# Side-chain swaps in a minibinder against a DUF6378 domain-containing protein

The target is a DUF6378 domain-containing protein.

Target sequence: MTREQILDEAKSIVCKDRNAQYGEPEDNFGIIAELWCTYLNAKPGFLIHAEDVANMMMLFKIGRLMSGGYKHDTLTDIIGYAACAEEIASNSKGEDNGTYKEA

Starting binder sequence: SKKSEEELEKELVEVLKEVMDEKEAENVVKLAKKNGLKLEDAIKVMKESENARKVAREIAELGSKMDKDDYEEAMVTFLAVAIRKYKRQNQ

Computed backbone of the complex, before any changes:
Amino acid sequence: MTREQILDEAKSIVCKDRNAQYGEPEDNFGIIAELWCTYLNAKPGFLIHAEDVANMMMLFKIGRLMSGGYKHDTLTDIIGYAACAEEIASNSKGEDNGTYKEA
Amino acid sequence: SKKSEEELEKELVEVLKEVMDEKEAENVVKLAKKNGLKLEDAIKVMKESENARKVAREIAELGSKMDKDDYEEAMVTFLAVAIRKYKRQNQ
Repeated sequence: MTREQILDEAKSIVCKDRNAQYGEPEDNFGIIAELWCTYLNAKPGFLIHAEDVANMMMLFKIGRLMSGGYKHDTLTDIIGYAACAEEIASNSKGEDNGTYKEA
Repeated sequence: SKKSEEELEKELVEVLKEVMDEKEAENVVKLAKKNGLKLEDAIKVMKESENARKVAREIAELGSKMDKDDYEEAMVTFLAVAIRKYKRQNQ
């Protein structure tokens, strides 16, 4: 294996987030970023709407649980964002019901 | 070519003011530093990526329905995501 091949392999490893270390004090932030990347990659062209942001906030709070463990307030926040996502989604479908403007 | 930390903070605040108030932007910058984000990278991605600016605008538009701390943390988390995506494209 030549020196150039070793350097190319190291670049590939760095680009795949090999430096993301589990158990570091900053892992909560890194875990949340991975969850959001996964969510956004599932959206065509990174097109998101307001309800997607609410869903991403639920993932944000789950990421805190994954790295920092159980917290009561984190779970109640997830419930709040789920309610927010449902409200946004149901209002958008109401607008698509052929109603132009009610007020 | 070397910019001071104070210059970078002001520059990122100016970029973020396109989607949020000055006080909100200042709080986001402080939180970004606390979480170890390089301000140069955040500035670069926000200036060079139209997609990053569009996603930031969607987060900011929902911000009125978020707790203030959650809004600031969401924006910092998005900056981290945008920086990682930018670095992958640059490699």

All structures and binding effects here are computed predictions, not experimental measurements.

## 1. A74L

With A74L, predicted affinity falls far below that of the starting design, which remains the template. The binder's A74, in helix 5, rests against target M57, whereas the leucine variant cannot be placed reliably on the target. The larger side chain may lack room.

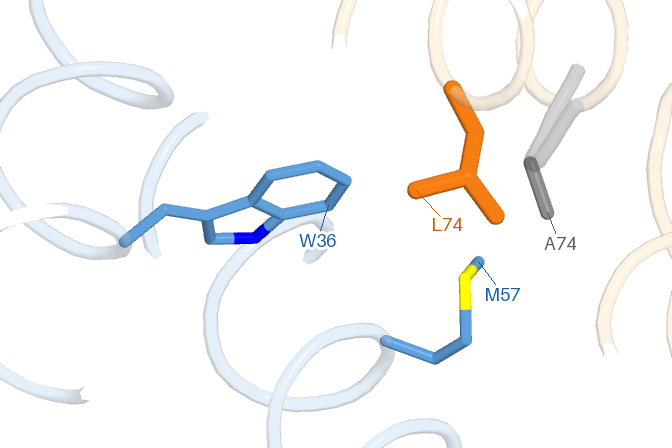
A74L near target W36 and M57, with the old side chain in gray, the new one in orange and target residues in blue. Dashes in these pictures mark polar contacts in a single prediction; only those that persist from model to model count as bonds in the text.

## 2. D70N

Predicted affinity is lower with D70N, and the swap is dropped. In helix 5, D70 forms a salt bridge with target K61 while lying near the like-charged D77. Neutral asparagine instead hydrogen-bonds to target R64, and the binder shifts, taking its L37 and A80 off target F29. These losses may outweigh any relief from repulsion.

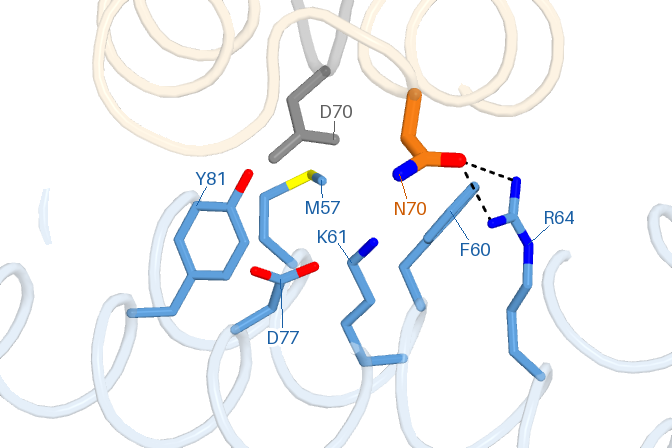
D70N among target F60, K61, R64 and D77.

## 3. I59D

I59D lowers predicted affinity, so the template stands. The helix 4 isoleucine only grazes target W36 and V53, and aspartate grazes target V53 and M57. A charge in such nonpolar surroundings is probably costly, despite a new salt bridge from binder R88 to target D27.

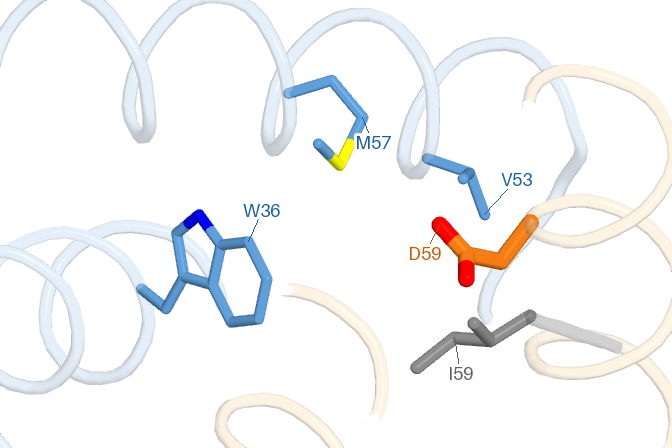
I59D beside target W36, V53 and M57.

## 4. A74I

After A74I, predicted affinity falls sharply, and alanine stays. Its contact with target M57 gives way to a complex with no dependable arrangement. Isoleucine, like leucine, is hydrophobic enough for a methionine neighbor, which suggests that size is the difficulty.

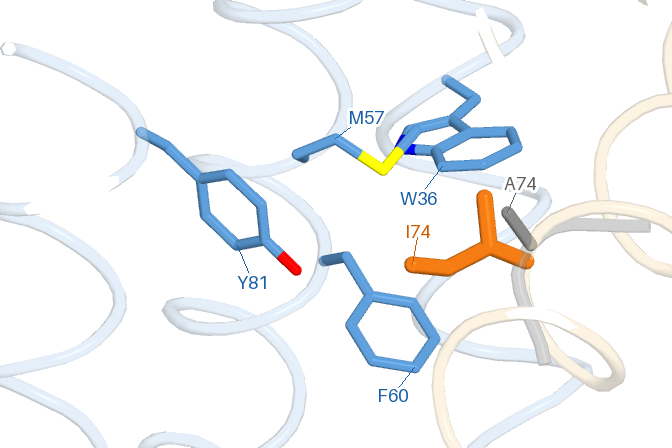
A74I with target W36, M57, F60 and Y81.

## 5. R88K

With R88K, predicted affinity rises, and this variant becomes the template. The swap preserves a positive charge in helix 5, where neither side chain holds a steady contact with the target. Elsewhere, binder N51 gains packing against target F46. Any benefit seems indirect, as the local contacts do not explain it.

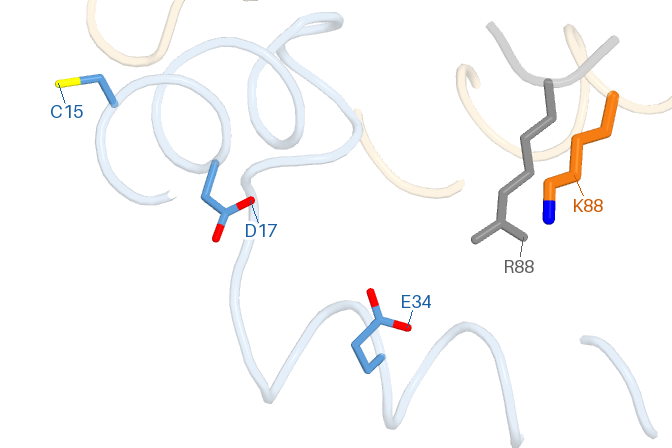
R88K with target C15, D17 and E34.

## 6. R84Y

R84Y gives much lower predicted affinity and is set aside. In helix 5, R84 forms salt bridges with target D27 and E34 and leans on C37. Tyrosine trades these for packing against target I6, and binder L62 leaves target A54 as the pose changes. The neutral ring may be a poor match for the original arrangement.

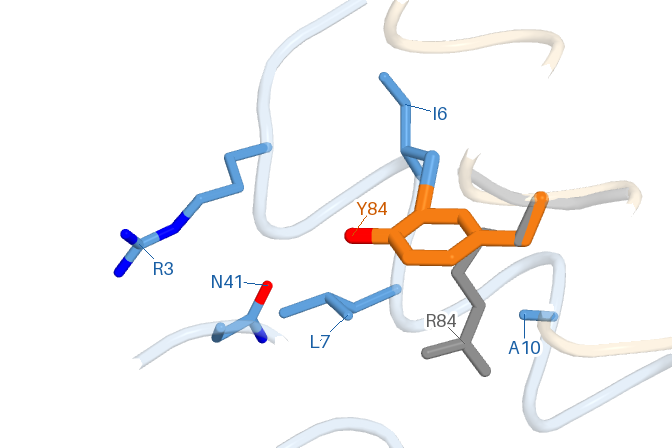
R84Y near target I6, L7 and A10, with the old binder overlaid on the new pose.

## 7. E58W+T77I

Predicted affinity is higher with E58W+T77I, and both swaps enter the template. In helix 4, tryptophan keeps glutamate's contacts with target A50 and V53 and adds H49. In helix 5, isoleucine keeps threonine's contacts with target I32, A33 and W36 and adds F29 and F60, a nonpolar patch that plausibly prefers hydrocarbon to a hydroxyl.

The binder also moves: its N51 leaves target F46 to pack against L47 and I48 and hydrogen-bond to the I48 backbone. Binder M66 and F78 lose contact with target M57 and W36, respectively. This trial cannot divide the credit between the swaps.

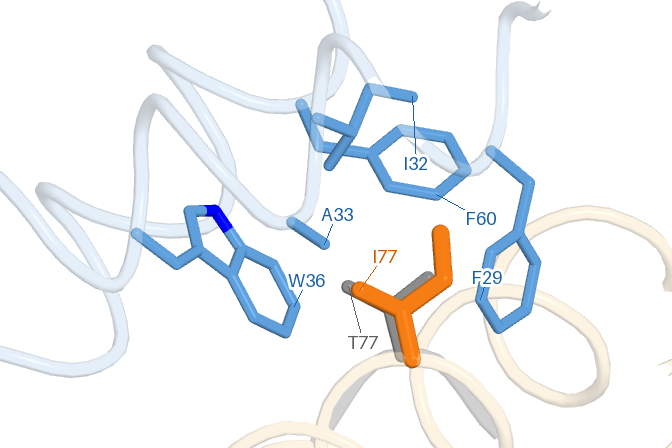
T77I among target F29, I32, A33, W36 and F60, with the old binder overlaid on the new pose.

## 8. K44E

K44E brings a steep fall in predicted affinity and is not kept. Neither residue at this helix 3 position steadily touches the target, yet the pose changes and binder N51 loses its hold on target L47 and I48. The charge reversal may act through the binder's own structure.

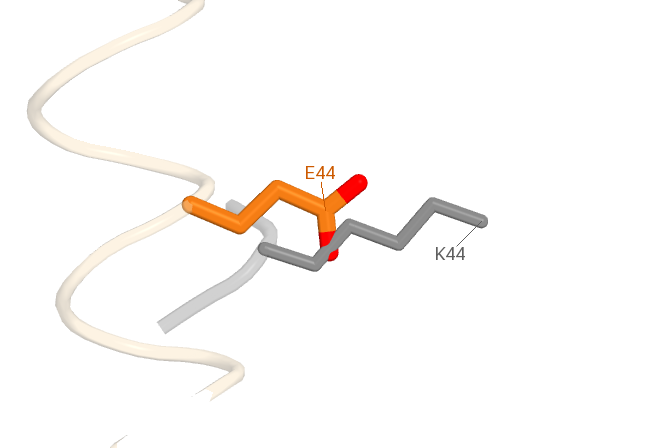
K44E, with no target residue close enough to be drawn.

## 9. R84Y

On the current template, R84Y makes predicted affinity much lower, so arginine stays. Both side chains now merely brush target C37, so lost salt bridges cannot explain this result. The binder shifts and its K85 loses a hydrogen bond to the backbone of target F46, suggesting that tyrosine disturbs how helix 5 sits.

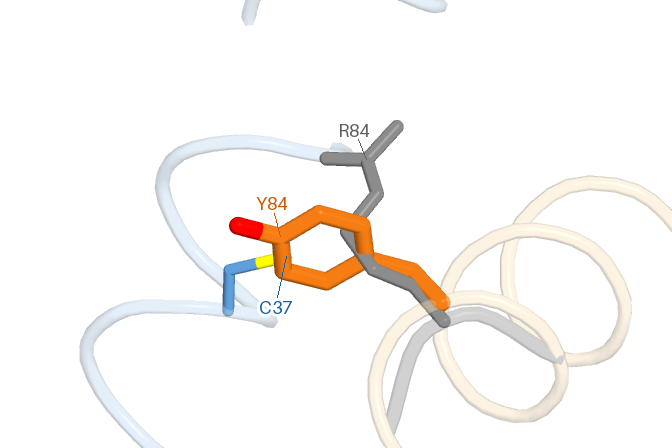
R84Y beside target C37, with the old binder overlaid on the new pose.

## 10. V76A

Predicted affinity falls a long way with V76A, leaving the template unchanged. Valine in helix 5 lies against target F29, which alanine scarcely reaches. The pose moves, and the bond from binder K85 to the target F46 backbone disappears. Valine's extra methyl groups probably provide useful cover for the F29 ring.

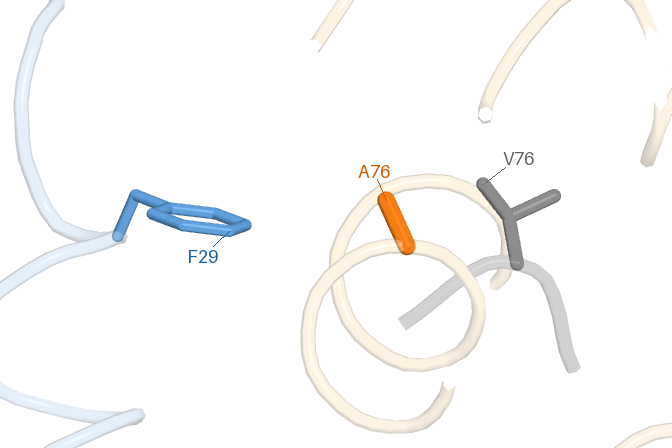
V76A beside target F29.

## 11. V55R+R57Y

For V55R+R57Y, predicted affinity is far lower, and neither swap is kept. In the template's helix 4, V55 nestles against target I48 and V53, while R57 skims target A103. The variant has no reliable pose. A long, charged residue at the nonpolar site of V55 is a plausible cause, though the swaps are not separated.

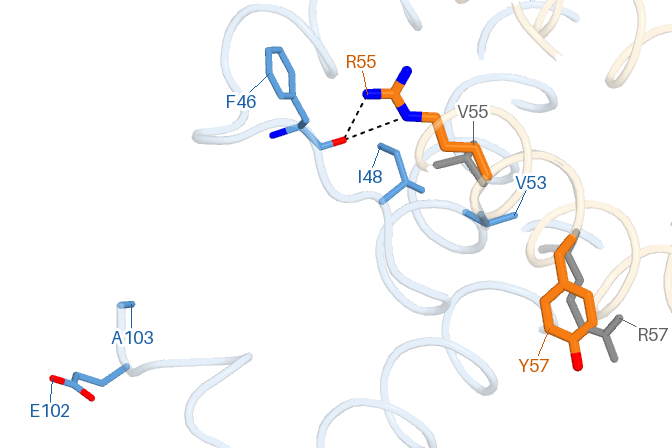
V55R+R57Y with target F46, I48, V53 and A103.

## 12. W58E

Reverting with W58E lowers predicted affinity, so tryptophan stays. Glutamate retains target A50 and V53 but loses H49. In the shifted pose, binder N51 releases target I48 and binder L62 leaves target C84, although binder R84 gains a salt bridge to target E34. Because I77 is still present, this trial shows that W58 contributes, probably through its broad ring.

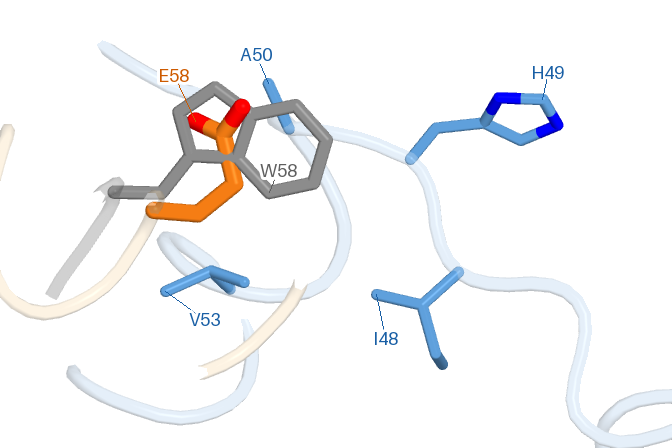
W58E near target I48, H49, A50 and V53.

## 13. K34I+V55L

With K34I+V55L, predicted affinity falls heavily, and the pair is dropped. K34, in helix 2, has no lasting target contact, while V55 meets target I48 and V53. The variant cannot be positioned with confidence. Even a nonpolar enlargement at 55 may crowd the site, but K34I could also be responsible.

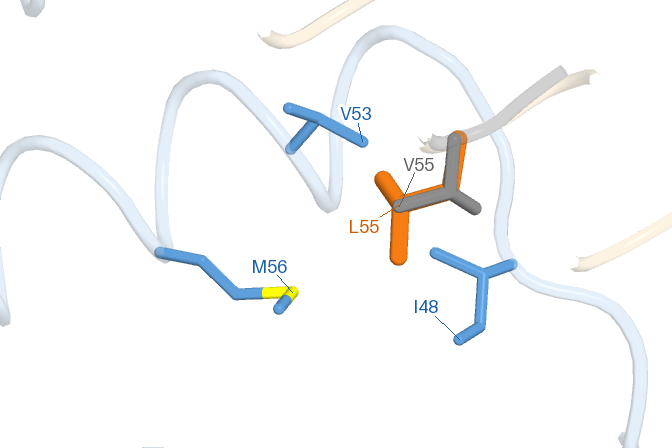
V55L near target I48, V53 and M56, with the variant overlaid on the earlier design's pose.

## 14. I59V+M66S

I59V+M66S leaves predicted affinity much lower, and the template holds. Both swaps shorten helix 4 side chains. Position 59 touches the target only lightly either way, while serine exchanges methionine's packing against target G80 and Y81 for a hydrogen bond to K61. The binder shifts, and its N51 and V55 lose contacts as well. Reduced nonpolar packing may be the cost, though neither swap is isolated.

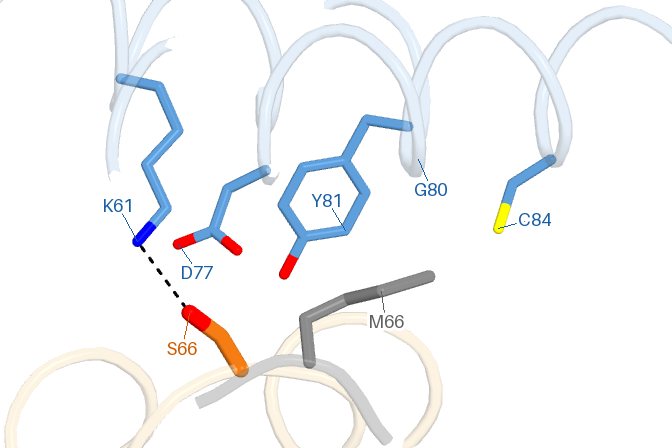
M66S among target K61, G80, Y81 and C84.

## 15. E5L+R84Y

Predicted affinity falls with E5L+R84Y, and neither swap carries forward. Position 5, in helix 1, has no steady target contact before or after. Tyrosine packs against target A10 and C37, where arginine only brushes C37, but the binder moves and its N51 loses target L47 and I48. The added packing apparently fails to offset that rearrangement.

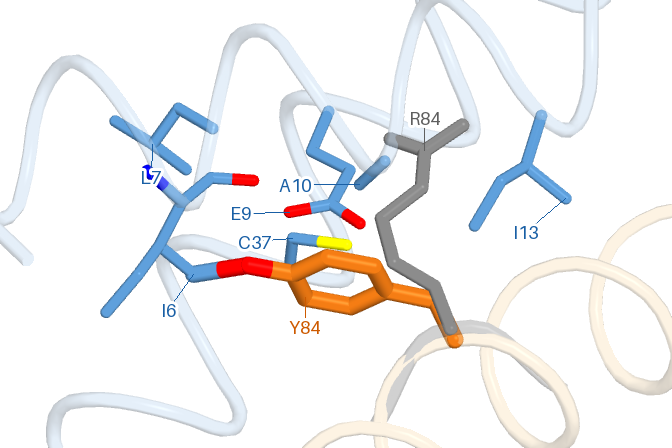
R84Y near target A10, I13 and C37, with the old binder overlaid on the new pose.

## 16. K65A+A74W

K65A+A74W produces a large fall in predicted affinity and is discarded. Neither residue at 65, in helix 4, steadily engages the target. Tryptophan adds target W36 to alanine's contacts with M57 and F60, but the shifted binder loses its V55 contact with target V53 and its K85 bond to target F46. Crowding at 74 would fit the earlier single swaps.

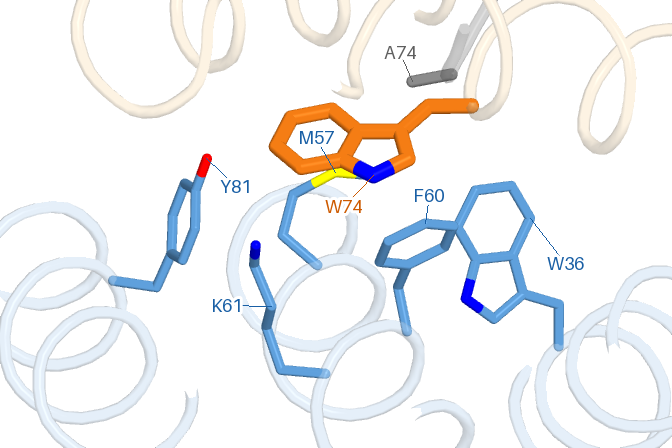
A74W among target W36, M57 and F60.

## 17. L37V

Predicted affinity is essentially unchanged by L37V, and the template keeps leucine. Either residue in this binder loop only grazes target F29, which may explain the tolerance. A salt bridge appears between binder R84 and target E34 without an evident net benefit.

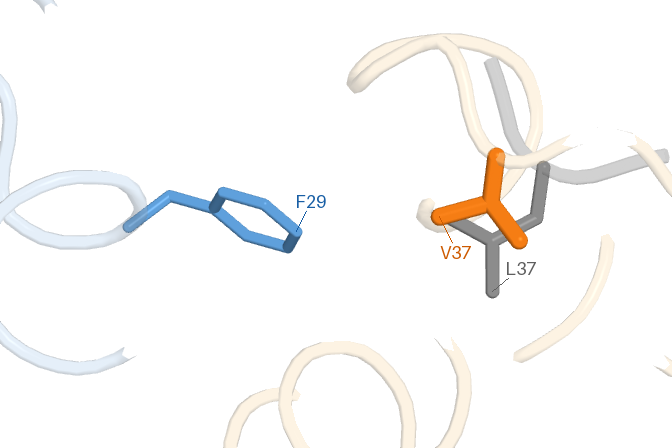
L37V beside target F29.

## 18. V55W+A74I

With V55W+A74I, predicted affinity is far lower, so the template stays. Tryptophan reaches target L40, F46 and I48, where valine meets I48 and V53. Isoleucine adds target W36 to alanine's contacts. The pose changes and binder N51 loses target L47 and I48, suggesting that added bulk displaces the binder. A74I is already unfavorable alone, so the role of V55W is uncertain.

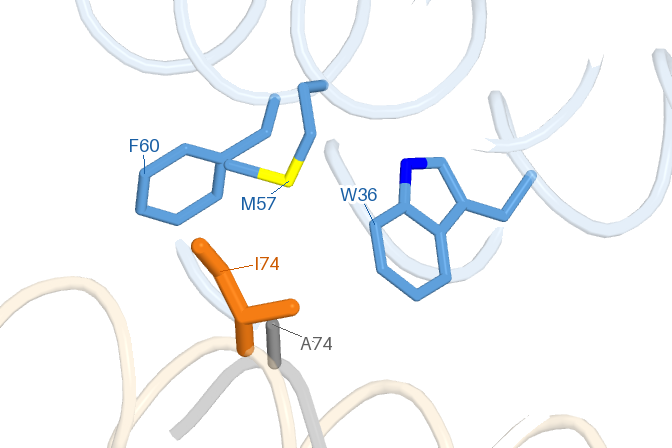
A74I near target W36, M57 and F60.

## The final design

The best design is the template from trial 7, carrying E58W+T77I+R88K. Its predicted affinity is far higher than that of the starting design, and its interface is modelled with confidence.

Final binder sequence: SKKSEEELEKELVEVLKEVMDEKEAENVVKLAKKNGLKLEDAIKVMKESENARKVARWIAELGSKMDKDDYEEAMVIFLAVAIRKYKKQNQ

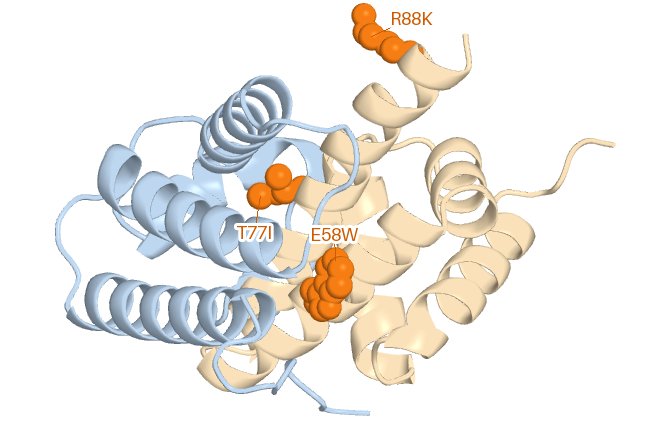
The whole final complex, with the target in pale blue, the binder in pale orange and the side chains of E58W+T77I+R88K as orange spheres.

## What this target wants from a binder

The predictions favor a closely fitted nonpolar face on binder helices 4 and 5. On helix 4, this means a broad aromatic at 58 against target H49, A50 and V53, accompanied by compact V55 and the longer L62 and M66. On helix 5, it means small alanine at 74 against target M57 and F60, and valine rather than alanine at 76 against target F29. Isoleucine at 77 appears to suit the patch around target I32 and W36, although its separate benefit is not established.

Around that face, the predictions favor aspartate at binder position 70, near target K61 and R64, arginine over tyrosine at 84, and lysine over arginine at 88. The best model also pairs binder E73 with target R64 and holds backbone hydrogen bonds at target I48 and F46 through binder N51 and K85.

The swaps to avoid add bulk at 74, put acidic residues at 44 or 59, or place tyrosine at 84. Enlarging 55 and shortening 66 also look unfavorable, on evidence from paired swaps only. Extra contacts at one position often come with lower predicted affinity when the binder shifts and loses contacts along the target's F46 to I48 loop.